The surface this binder covers on the target, an RNase H type-1 domain-containing protein from Planctomycetota, is mostly a patch of neighboring strands. Hydrophobic side chains run through its middle, lysines and acidic residues sit around them, a loop borders one side and a helix contributes a methionine. Proteins with this fold typically cut the RNA strand of RNA–DNA hybrids. The sequence used here may be a single domain of the full protein.

Target sequence: MSDKAGKDVSTINKRFDFLIVNVDGASKGNPGEAGIGVAVFDKDLNVLQESCEYIGVATNNIAEYKALILGVKLAIKFNAKNTLFKSDSELLVKQVMGEYRVKNPQLMCLFTEAQSLLGKLPEWVIKHVPREENREADLLANKGVEMSAGNR

Starting binder sequence: MLERVKRRFRRTKALAERAAGSERIRRRVAFMEALVEAVDDSEPRGTHPRLLRFIERLRAEVEQEIRRLAQ

Computed backbone of the complex, before any changes:
């Protein structure tokens, strides 16, 4: 997926009524080579953007949070009025919603960054979904992992 | 406001199930269900008036589509 200048100009000047943002992190080991994936849809499930990225060696939970952070940044870029985030990490979702404590210091830094970025969105909610409902983001995250192997 | 939205959504879901047929209606009902659940789960963090208004707008559209197909 291209993130060229033309798409950026178009999306900066448009306010979306609703975005759906699927996020996922993947690693080969815990910790291990890690990637993140984000898929952005409109309310009719048309794909607006797909992103994947290699993030170095990370734990699964760190990858999940970095994926959320990328997803929130994209929602801000799209100027969304309402955003639904989807993640297959129950721990992440419950921590973001304030149900579970974040104890790990490195994870706390990412949690704090995520909350700061989320505060820039007019309205958002996050939902835990089964892996089969997060397949697009999962594929993108694994693609991100493979990007380091080839250096691709 | 959330309890009213949940009640109205349940009625619309029941109508869609009895109407039998449109995959588009089924997908929109599933989407609304996911939204209602997400808003319900986030209630301790505060209210979501824009999301609730969006849900109600979408619900009305779906009911209109159901009535049109009954023609």
């Amino acid at each position: 997926m291209s993130d060229k200048a033309g798409k950026d100009v178009s999306t900066i000047n448009k306010r979306f009524d609703f975005l759906i943002v699927n996020v996922d992190g993947a690693s080969k080991g815990n910790p291990g080579e890690a990637g993140i994936g984000v898929a952005v849809f409109d309310k009719d499930l048309n794909v607006l953007q797909e992103s994947c990225e290699y993030i170095g060696v990370a734990t699964n939970n760190i990858a999940e949070y970095k994926a959320l952070i990328l997803g929130v940044k994209l929602a801000i870029k799209f100027n969304a009025k309402n955003t639904l985030f989807k993640s297959d990490s129950e721990l992440l979702v419950k921590q973001v919603m304030g149900e579970y404590r974040v104890k790990n210091p490195q994870l706390m830094c990412l949690f704090t960054e995520a909350q700061s970025l989320l505060g820039k969105l007019p309205e958002w909610v996050i939902k835990h979904v089964p892996r089969e409902e997060n397949r697009e983001a999962d594929l993108l995250a694994n693609k991100g992992v493979e990007m380091s192997a080839g250096n691709r | 406001m959330l309890e009213r939205v949940k009640r109205r959504f349940r009625r619309t879901k029941a109508l869609a199930e009895r109407a039998a047929g449109s995959e588009r209606i089924r997908r929109r009902v599933a989407f609304m269900e996911a939204l209602v659940e997400a808003v319900d789960d986030s209630e301790p963090r505060g209210t979501h008036p824009r999301l609730l208004r969006f849900i109600e707008r979408l619900r009305a559209e779906v009911e209109q589509e159901i009535r049109r197909l009954a023609q």

The binder is a 71-residue helical minibinder that meets the target with its second and third helices and the loop between them. On helix 2, binder Phe31 lies against target Phe18 and Ile20, Leu35 against Phe18 and Leu84, and Ala38 against Val125. On helix 3, binder Leu51 reaches target Phe18, Asn82, Glu123 and Val125, while Phe54 covers Phe18 and Lys43. Charged pairs join binder Glu37 to target Lys127 and binder Arg57 to target Asp17. No binding has been measured for anything described here: the structures and the effects of every mutation are predictions.

## Mutant 1: R45S

Binder Arg45 sits near the end of helix 2, its long side chain resting on target Met97. The mutation replaces it with a short, uncharged serine. R45S is predicted to destabilize the complex, and the working design keeps Arg45. The model gives no reliable placement for the mutant, so new contacts cannot be described. A likely reason is size: serine is too short to cover Met97 as arginine does.

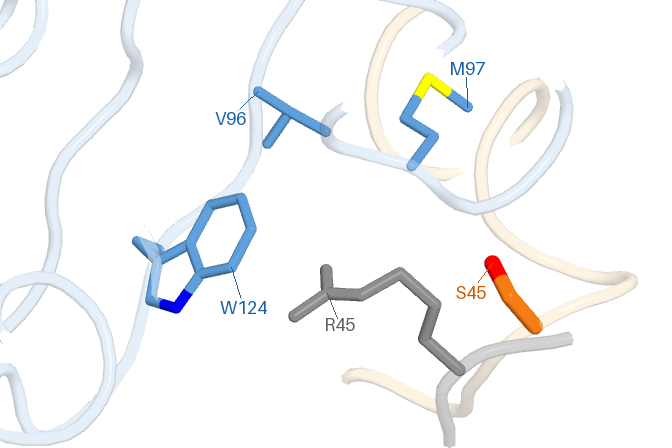
Close-up of R45S near target Met97 and Trp124, with the old side chain in gray, the new one in orange and the target's residues in blue. Here and below, any dashes link polar atoms that lie close in one sampled model; the text counts only contacts that most of the models share.

## Mutant 2: R50S

Binder Arg50 is at the start of helix 3, lying against target Glu123. The mutation puts a small, neutral serine there. R50S is computed to be highly favorable, and Ser50 joins the working design. The new side chain hydrogen-bonds to target Asn82, while the residue's own backbone hydrogen-bonds to Glu123, which it still touches. The probable advantage is a compact polar group at a polar spot, even though an arginine beside a glutamate looks reasonable on charge alone.

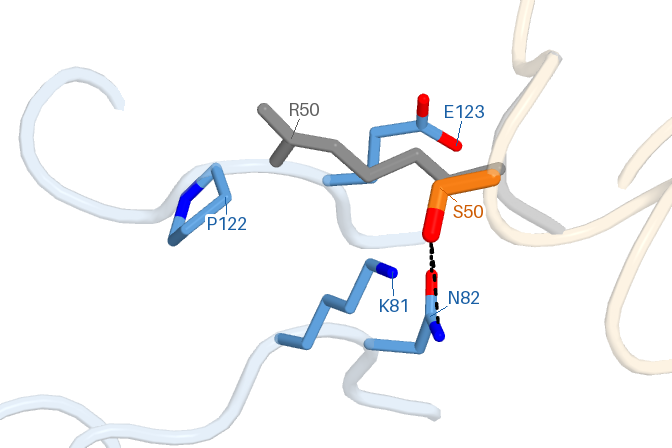
Close-up of R50S beside target Asn82 and Glu123.

## Mutant 3: F31H

Binder Phe31, on helix 2, covers target Phe18 and Ile20. Histidine keeps an aromatic ring but makes it smaller and more polar. F31H is predicted to destabilize the complex severely, so Phe31 stays. His31 touches Ile20 and Leu45 and hydrogen-bonds to Lys86, but no longer covers Phe18. Nearby, binder Arg24 gains a hydrogen bond to the backbone of Asp44, while backbone hydrogen bonds from binder Ser50 and Leu51 disappear. The polar ring is probably a poor substitute on this hydrophobic patch, and the new hydrogen bonds do not make up for it.

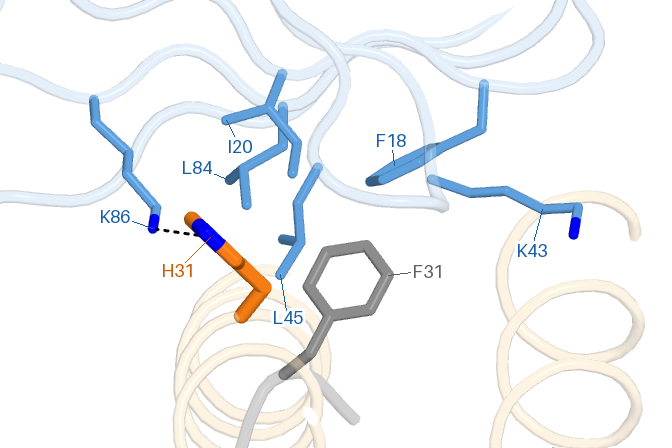
Close-up of F31H among target Phe18, Ile20, Leu45 and Lys86.

## Mutant 4: R57N

Binder Arg57, on helix 3, forms a salt bridge with target Asp17. Asparagine is shorter and carries no charge. For R57N the computed effect is roughly neutral, and the working design keeps Arg57. Asn57 has no steady contact with the target, so the salt bridge is lost at little predicted cost. This suggests that the charge pair adds little here, though the contacts do not show why.

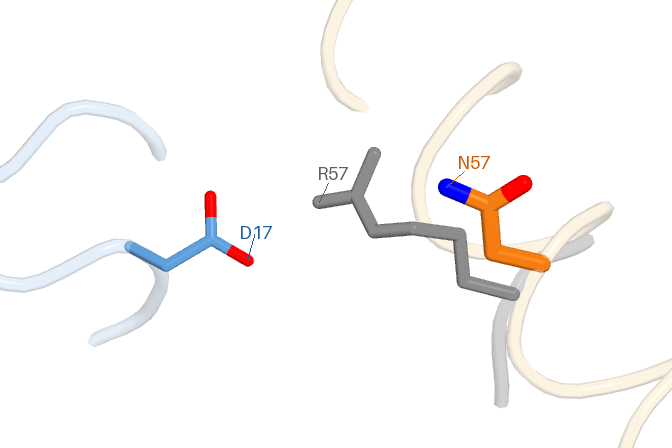
Close-up of R57N facing target Asp17.

## Mutant 5: A38W

Binder Ala38 sits on the target-facing side of helix 2, its small side chain against target Val125. Tryptophan is the largest replacement possible. The complex is predicted to be strongly destabilized by A38W, and Ala38 remains. No trustworthy arrangement emerges for the mutant, so its contacts are unknown. The likeliest explanation is bulk, with too little room for the large ring system between helix and strand.

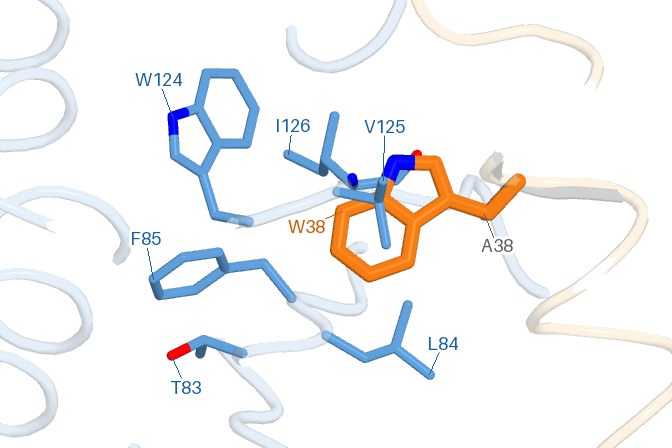
Close-up of A38W, laid onto the earlier design's pose, near target Val125 and Trp124.

## Mutant 6: A38V

The same alanine, still against target Val125, now becomes valine, a far smaller step that stays hydrophobic. A38V is nonetheless computed to be very unfavorable, and the working design is unchanged. Again the model cannot place the mutant with confidence. Valine matches the chemistry of its neighbor, so polarity is an unlikely culprit; the added size is the simpler inference.

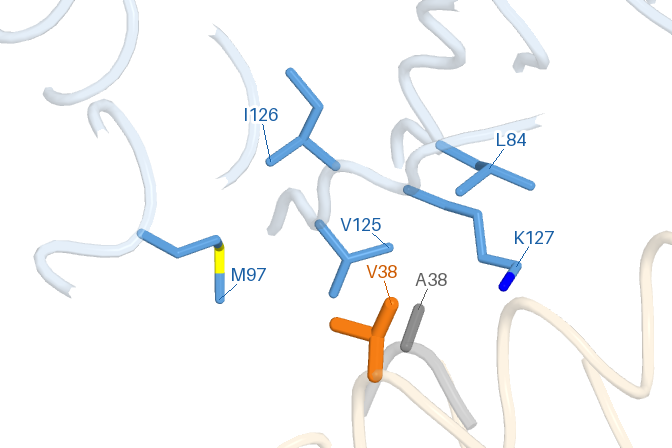
Close-up of A38V near target Val125 and Lys127.

## Mutant 7: L35F

Binder Leu35 is near the middle of helix 2 and rests on target Phe18 and Leu84. Phenylalanine is also hydrophobic, but larger and aromatic. L35F is predicted to destabilize the complex by a wide margin, so Leu35 is kept. Phe35 actually touches more of the target: Phe18, Leu19, Ile20, Asn82, Thr83 and Leu84. Elsewhere, binder Ser50 loses its hydrogen bonds to Asn82 and Glu123, although binder His48 gains one to Glu123. The bigger ring may crowd the interface and disturb its neighbors, so more contact need not mean a better predicted fit.

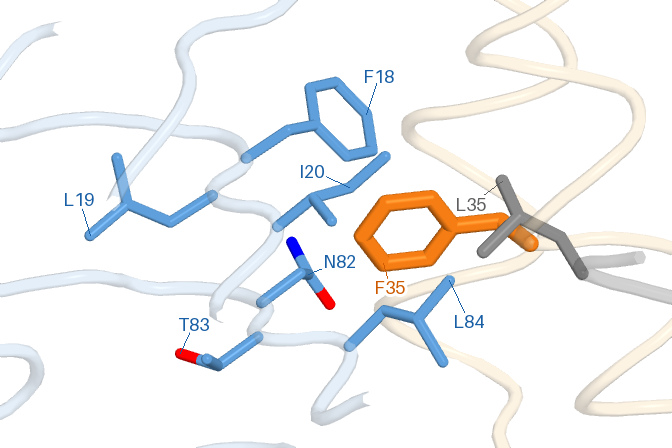
Close-up of L35F over target Phe18, Ile20, Asn82 and Leu84.

## Mutant 8: L51Y

Binder Leu51, on helix 3, lies among target Phe18, Asn82, Glu123 and Val125, and its backbone hydrogen-bonds to Asn82 and Glu123. Tyrosine brings a large ring and a hydroxyl. L51Y is computed to be strongly unfavorable; the working design retains leucine. The mutant has no dependable predicted pose, which leaves the fate of those contacts open. Tyrosine's size, its polar hydroxyl or both may be poorly suited to a position so closely surrounded.

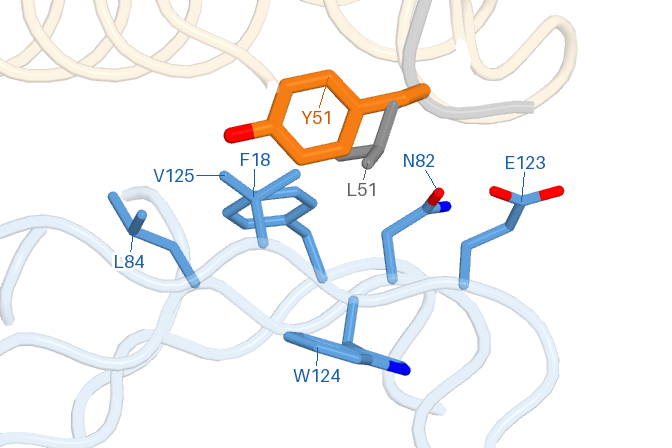
Close-up of L51Y among target Phe18, Asn82, Glu123 and Val125.

## Mutant 9: F31M

Position 31 of the binder is revisited, with Phe31 still covering target Phe18 and Ile20. Methionine replaces the flat ring with a flexible, hydrophobic chain. F31M is predicted to stabilize the complex, and Met31 enters the working design alongside Ser50. It keeps both contacts and adds one with target Lys43, while binder Phe54 loses its touch on Asp17. Methionine probably works where histidine does not because it stays hydrophobic; its flexibility may explain the gain over phenylalanine.

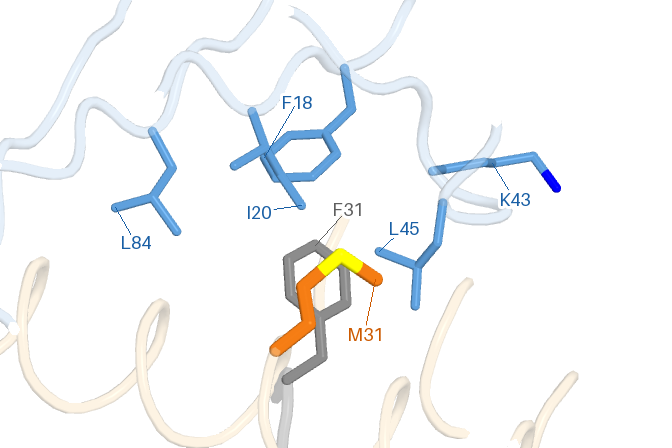
Close-up of F31M over target Phe18, Ile20 and Lys43.

## Mutant 10: F54V

Binder Phe54, one turn along helix 3 from Leu51, covers target Phe18 and Lys43. Valine is smaller and not aromatic. The mutation F54V is computed to be favorable, and Val54 is carried forward. It still meets Phe18 but touches Asn82 rather than Lys43. Around it, binder Met31 reaches Leu45, and Glu37 and Ala38 rest on Lys127, though Ala34 leaves that lysine. A smaller hydrophobic side chain may let the neighboring residues settle better.

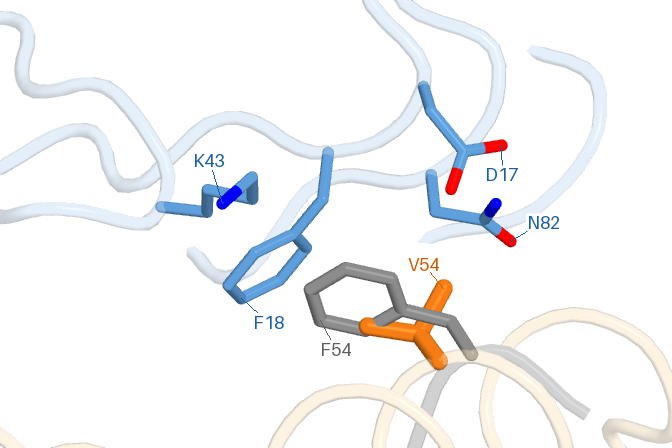
Close-up of F54V near target Phe18, Lys43 and Asn82.

## Mutant 11: S42A

Binder Ser42, on helix 2, only grazes target Met97 and Val125. Alanine is nearly the same size but lacks the hydroxyl. S42A is predicted to stabilize the complex, making Ala42 part of the working design. The contacts are the same light ones as before, so they do not explain the gain. One possible reason is that a nonpolar side chain is better suited to two hydrophobic neighbors.

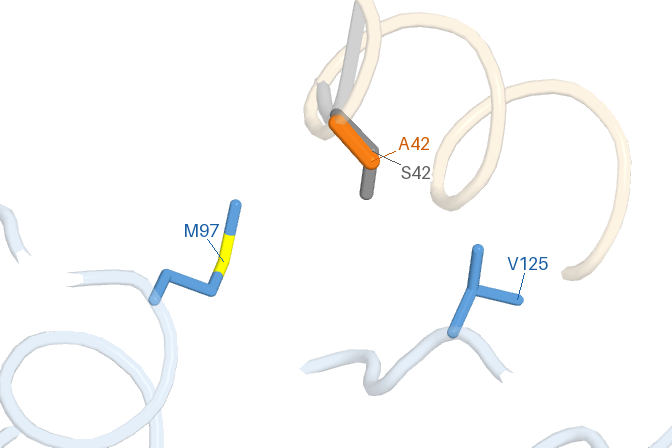
Close-up of S42A beside target Met97 and Val125.

## Mutant 12: L35F

This mutation returns to binder Leu35, which still rests on target Phe18 and Leu84, but its surroundings now include Met31, Ala42 and Val54. In this setting too, L35F is computed to be highly unfavorable, and leucine stays. Phe35 spreads over Phe18, Ile20, Asn82, Thr83, Leu84 and Val125. Meanwhile binder Arg45 loses its hydrogen bond to the backbone of Met97, Ser50 loses touch with Glu123, and Leu51 with Phe18. Crowding by the larger ring remains the plausible reading.

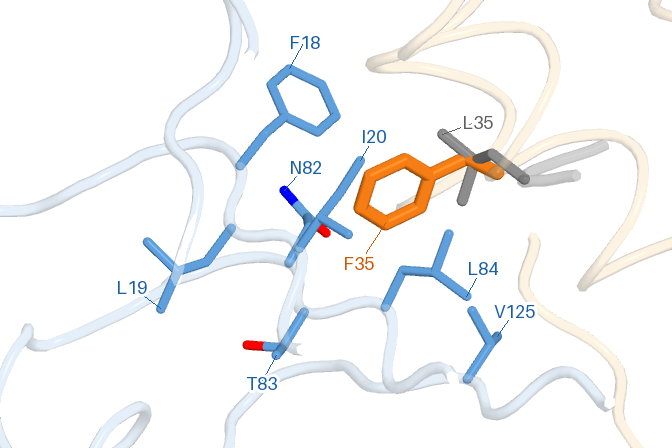
Close-up of L35F in the later design, over target Phe18, Asn82, Leu84 and Val125.

## Mutant 13: A38L

Binder Ala38 still lies against target Val125, and leucine would extend the hydrophobic side chain there. A38L is predicted to destabilize the complex strongly, so the working design holds on to alanine. As with valine and tryptophan, the mutant's placement is too uncertain to read contacts from. All three replacements are larger than alanine, which again points to a lack of space.

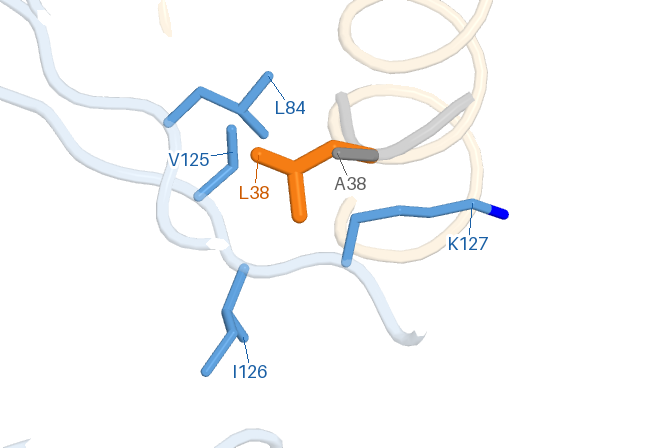
Close-up of A38L, laid onto the earlier design's pose, near target Val125 and Lys127.

## Mutant 14: V39Y

Next to it on helix 2, binder Val39 also touches target Val125. The mutation introduces tyrosine, much larger and with a polar hydroxyl. V39Y is computed to be very unfavorable, leaving Val39 in place. No reliable pose is available to show what Tyr39 touches. Its bulk is a likely problem, although the hydroxyl beside a hydrophobic valine could also contribute.

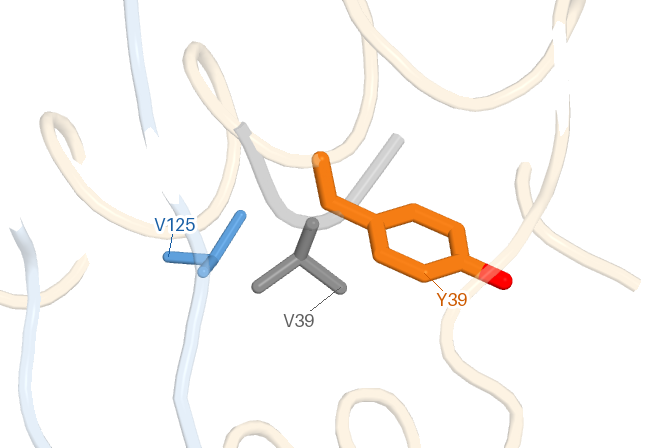
Close-up of V39Y facing target Val125.

## Mutant 15: R24L

Binder Arg24, toward the start of helix 2, makes a salt bridge with target Asp44. Leucine gives up the charge. The predicted effect of R24L is close to nil, and the working design keeps arginine. Leu24 only brushes against Asp44 and Leu45. The lost charge pair may be partly offset by the leucine's proximity to Leu45, but such light contacts leave this uncertain.

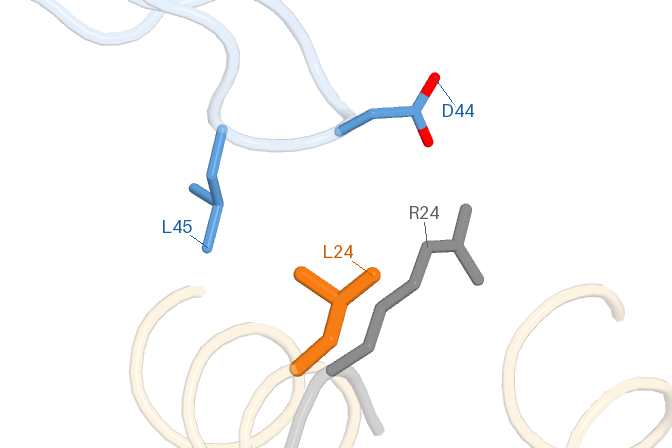
Close-up of R24L near target Asp44 and Leu45.

## Mutant 16: A34V

Binder Ala34, on helix 2, is in light contact with target Leu84, Lys86 and Lys127. Valine adds a little hydrophobic bulk. A34V is computed to make almost no difference, so Ala34 is retained. Val34 sits more firmly on those three residues and also reaches Val129, but binder Glu37 loses its salt bridge with Lys127. The gain and the loss may roughly cancel.

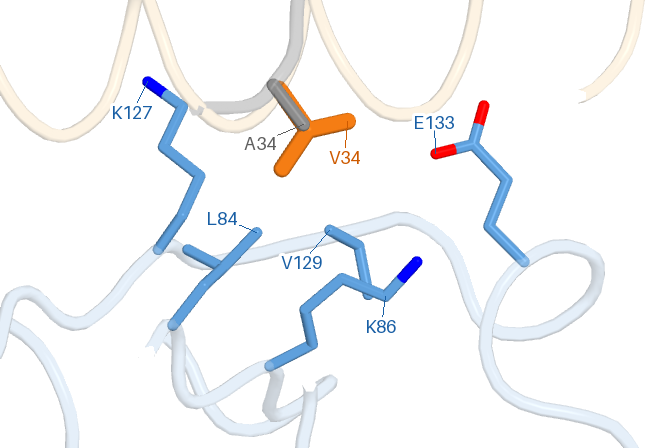
Close-up of A34V among target Leu84, Lys86, Lys127 and Val129.

## Mutant 17: V54F

Binder Val54 rests on target Phe18 and Asn82. This mutation restores the original phenylalanine, now with Met31 and Ala42 nearby. V54F is predicted to destabilize the complex, and valine stays. Phe54 again covers Phe18 and Lys43, but binder Leu58 loses its contacts with those same two residues, and the salt bridge from binder Asp41 to Lys127 is gone. The larger ring probably displaces Leu58, in keeping with the earlier preference for valine here.

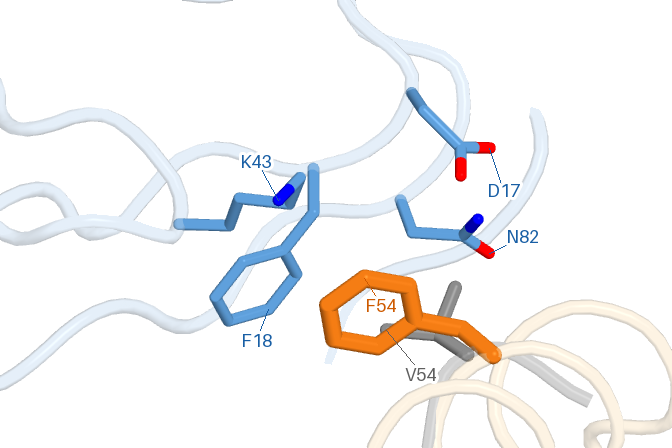
Close-up of V54F near target Phe18, Lys43 and Asn82.

## Mutant 18: V54R

The same valine, against target Phe18 and Asn82, is now exchanged for a long, positively charged arginine. V54R is computed to be severely unfavorable, so Val54 is kept. The model offers no settled pose for Arg54. A charged side chain is a doubtful partner for Phe18, and target Lys43, also positive, is close to this position.

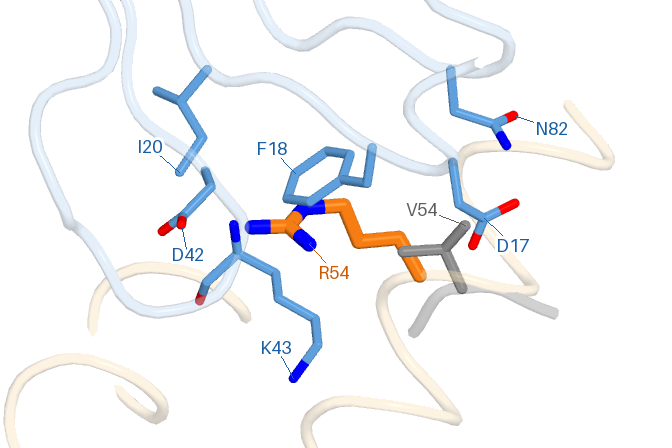
Close-up of V54R, laid onto the earlier design's pose, near target Phe18, Lys43 and Asn82.

## Mutant 19: R28H

Binder Arg28, on helix 2, pairs with target Asp44 but also lies close to Lys43, which has the same charge. Histidine is shorter and less strongly charged. R28H is predicted to leave stability about where it was, and the working design keeps Arg28. The His28 side chain hydrogen-bonds to the backbone of Lys43 and touches Asp44 and Leu45. These contacts may compensate for the lost salt bridge.

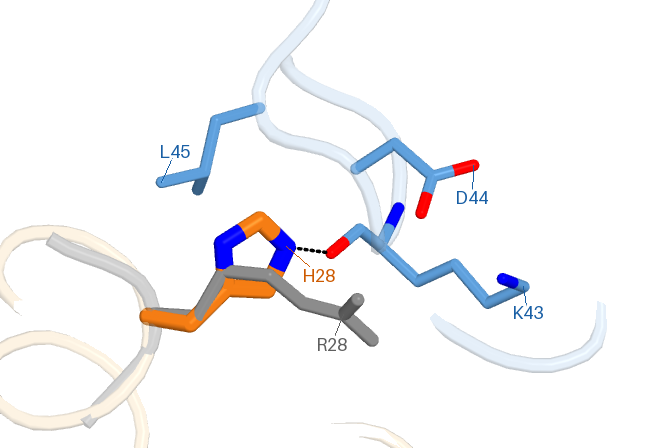
Close-up of R28H beside target Lys43, Asp44 and Leu45.

## The final design and what this target wants

The best design overall carries R50S, F31M, F54V and S42A, and is predicted to bind far more strongly than the starting one.

Final binder sequence: MLERVKRRFRRTKALAERAAGSERIRRRVAMMEALVEAVDDAEPRGTHPSLLRVIERLRAEVEQEIRRLAQ

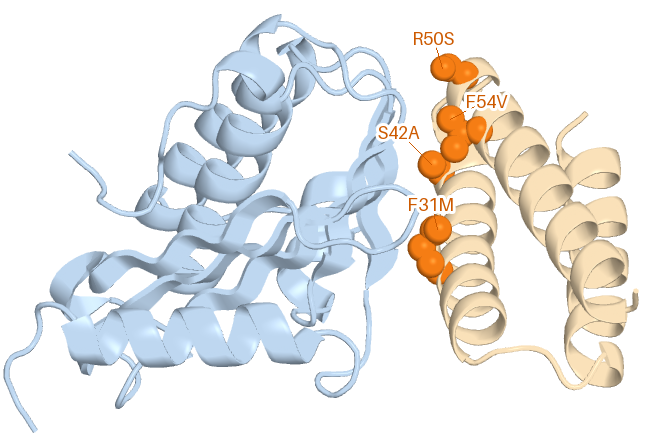
The whole final complex, with the target in pale blue, the binder in pale orange and the side chains that differ from the start as orange spheres.

The predictions favor a closely fitted hydrophobic core on target Phe18, Ile20, Leu84 and Val125. Binder positions 31, 35, 51 and 54 carry much of it. Position 31 favors flexible, hydrophobic methionine over phenylalanine, and either over histidine. Position 35 favors leucine; phenylalanine is rejected in both settings despite touching more of the target. Leucine is also preferred to tyrosine at 51, the only alternative tried. At 54, valine is favored over phenylalanine, and arginine fares far worse than valine.

Where helix 2 meets target Val125, small side chains are favored. Position 38 calls for alanine, since valine, leucine and tryptophan are all strongly disfavored. Position 39 favors valine over tyrosine, and position 42 prefers alanine to serine, though the contacts do not account for that gain.

Toward the edge, the needs are more specific. Position 50 favors a small polar serine near target Asn82 and Glu123, while position 45 favors a long arginine over Met97. Single changes at 24, 28, 34 and 57 are predicted to matter little, even where a salt bridge to Asp17 or Asp44 is lost. Whether several such changes could be combined safely is untested.

For the next design, the predictions favor protecting the snug center, avoiding added bulk at 35 and 38 and polar or charged groups over Phe18, and judging a mutation by what its neighbors lose as well as by what the new side chain touches.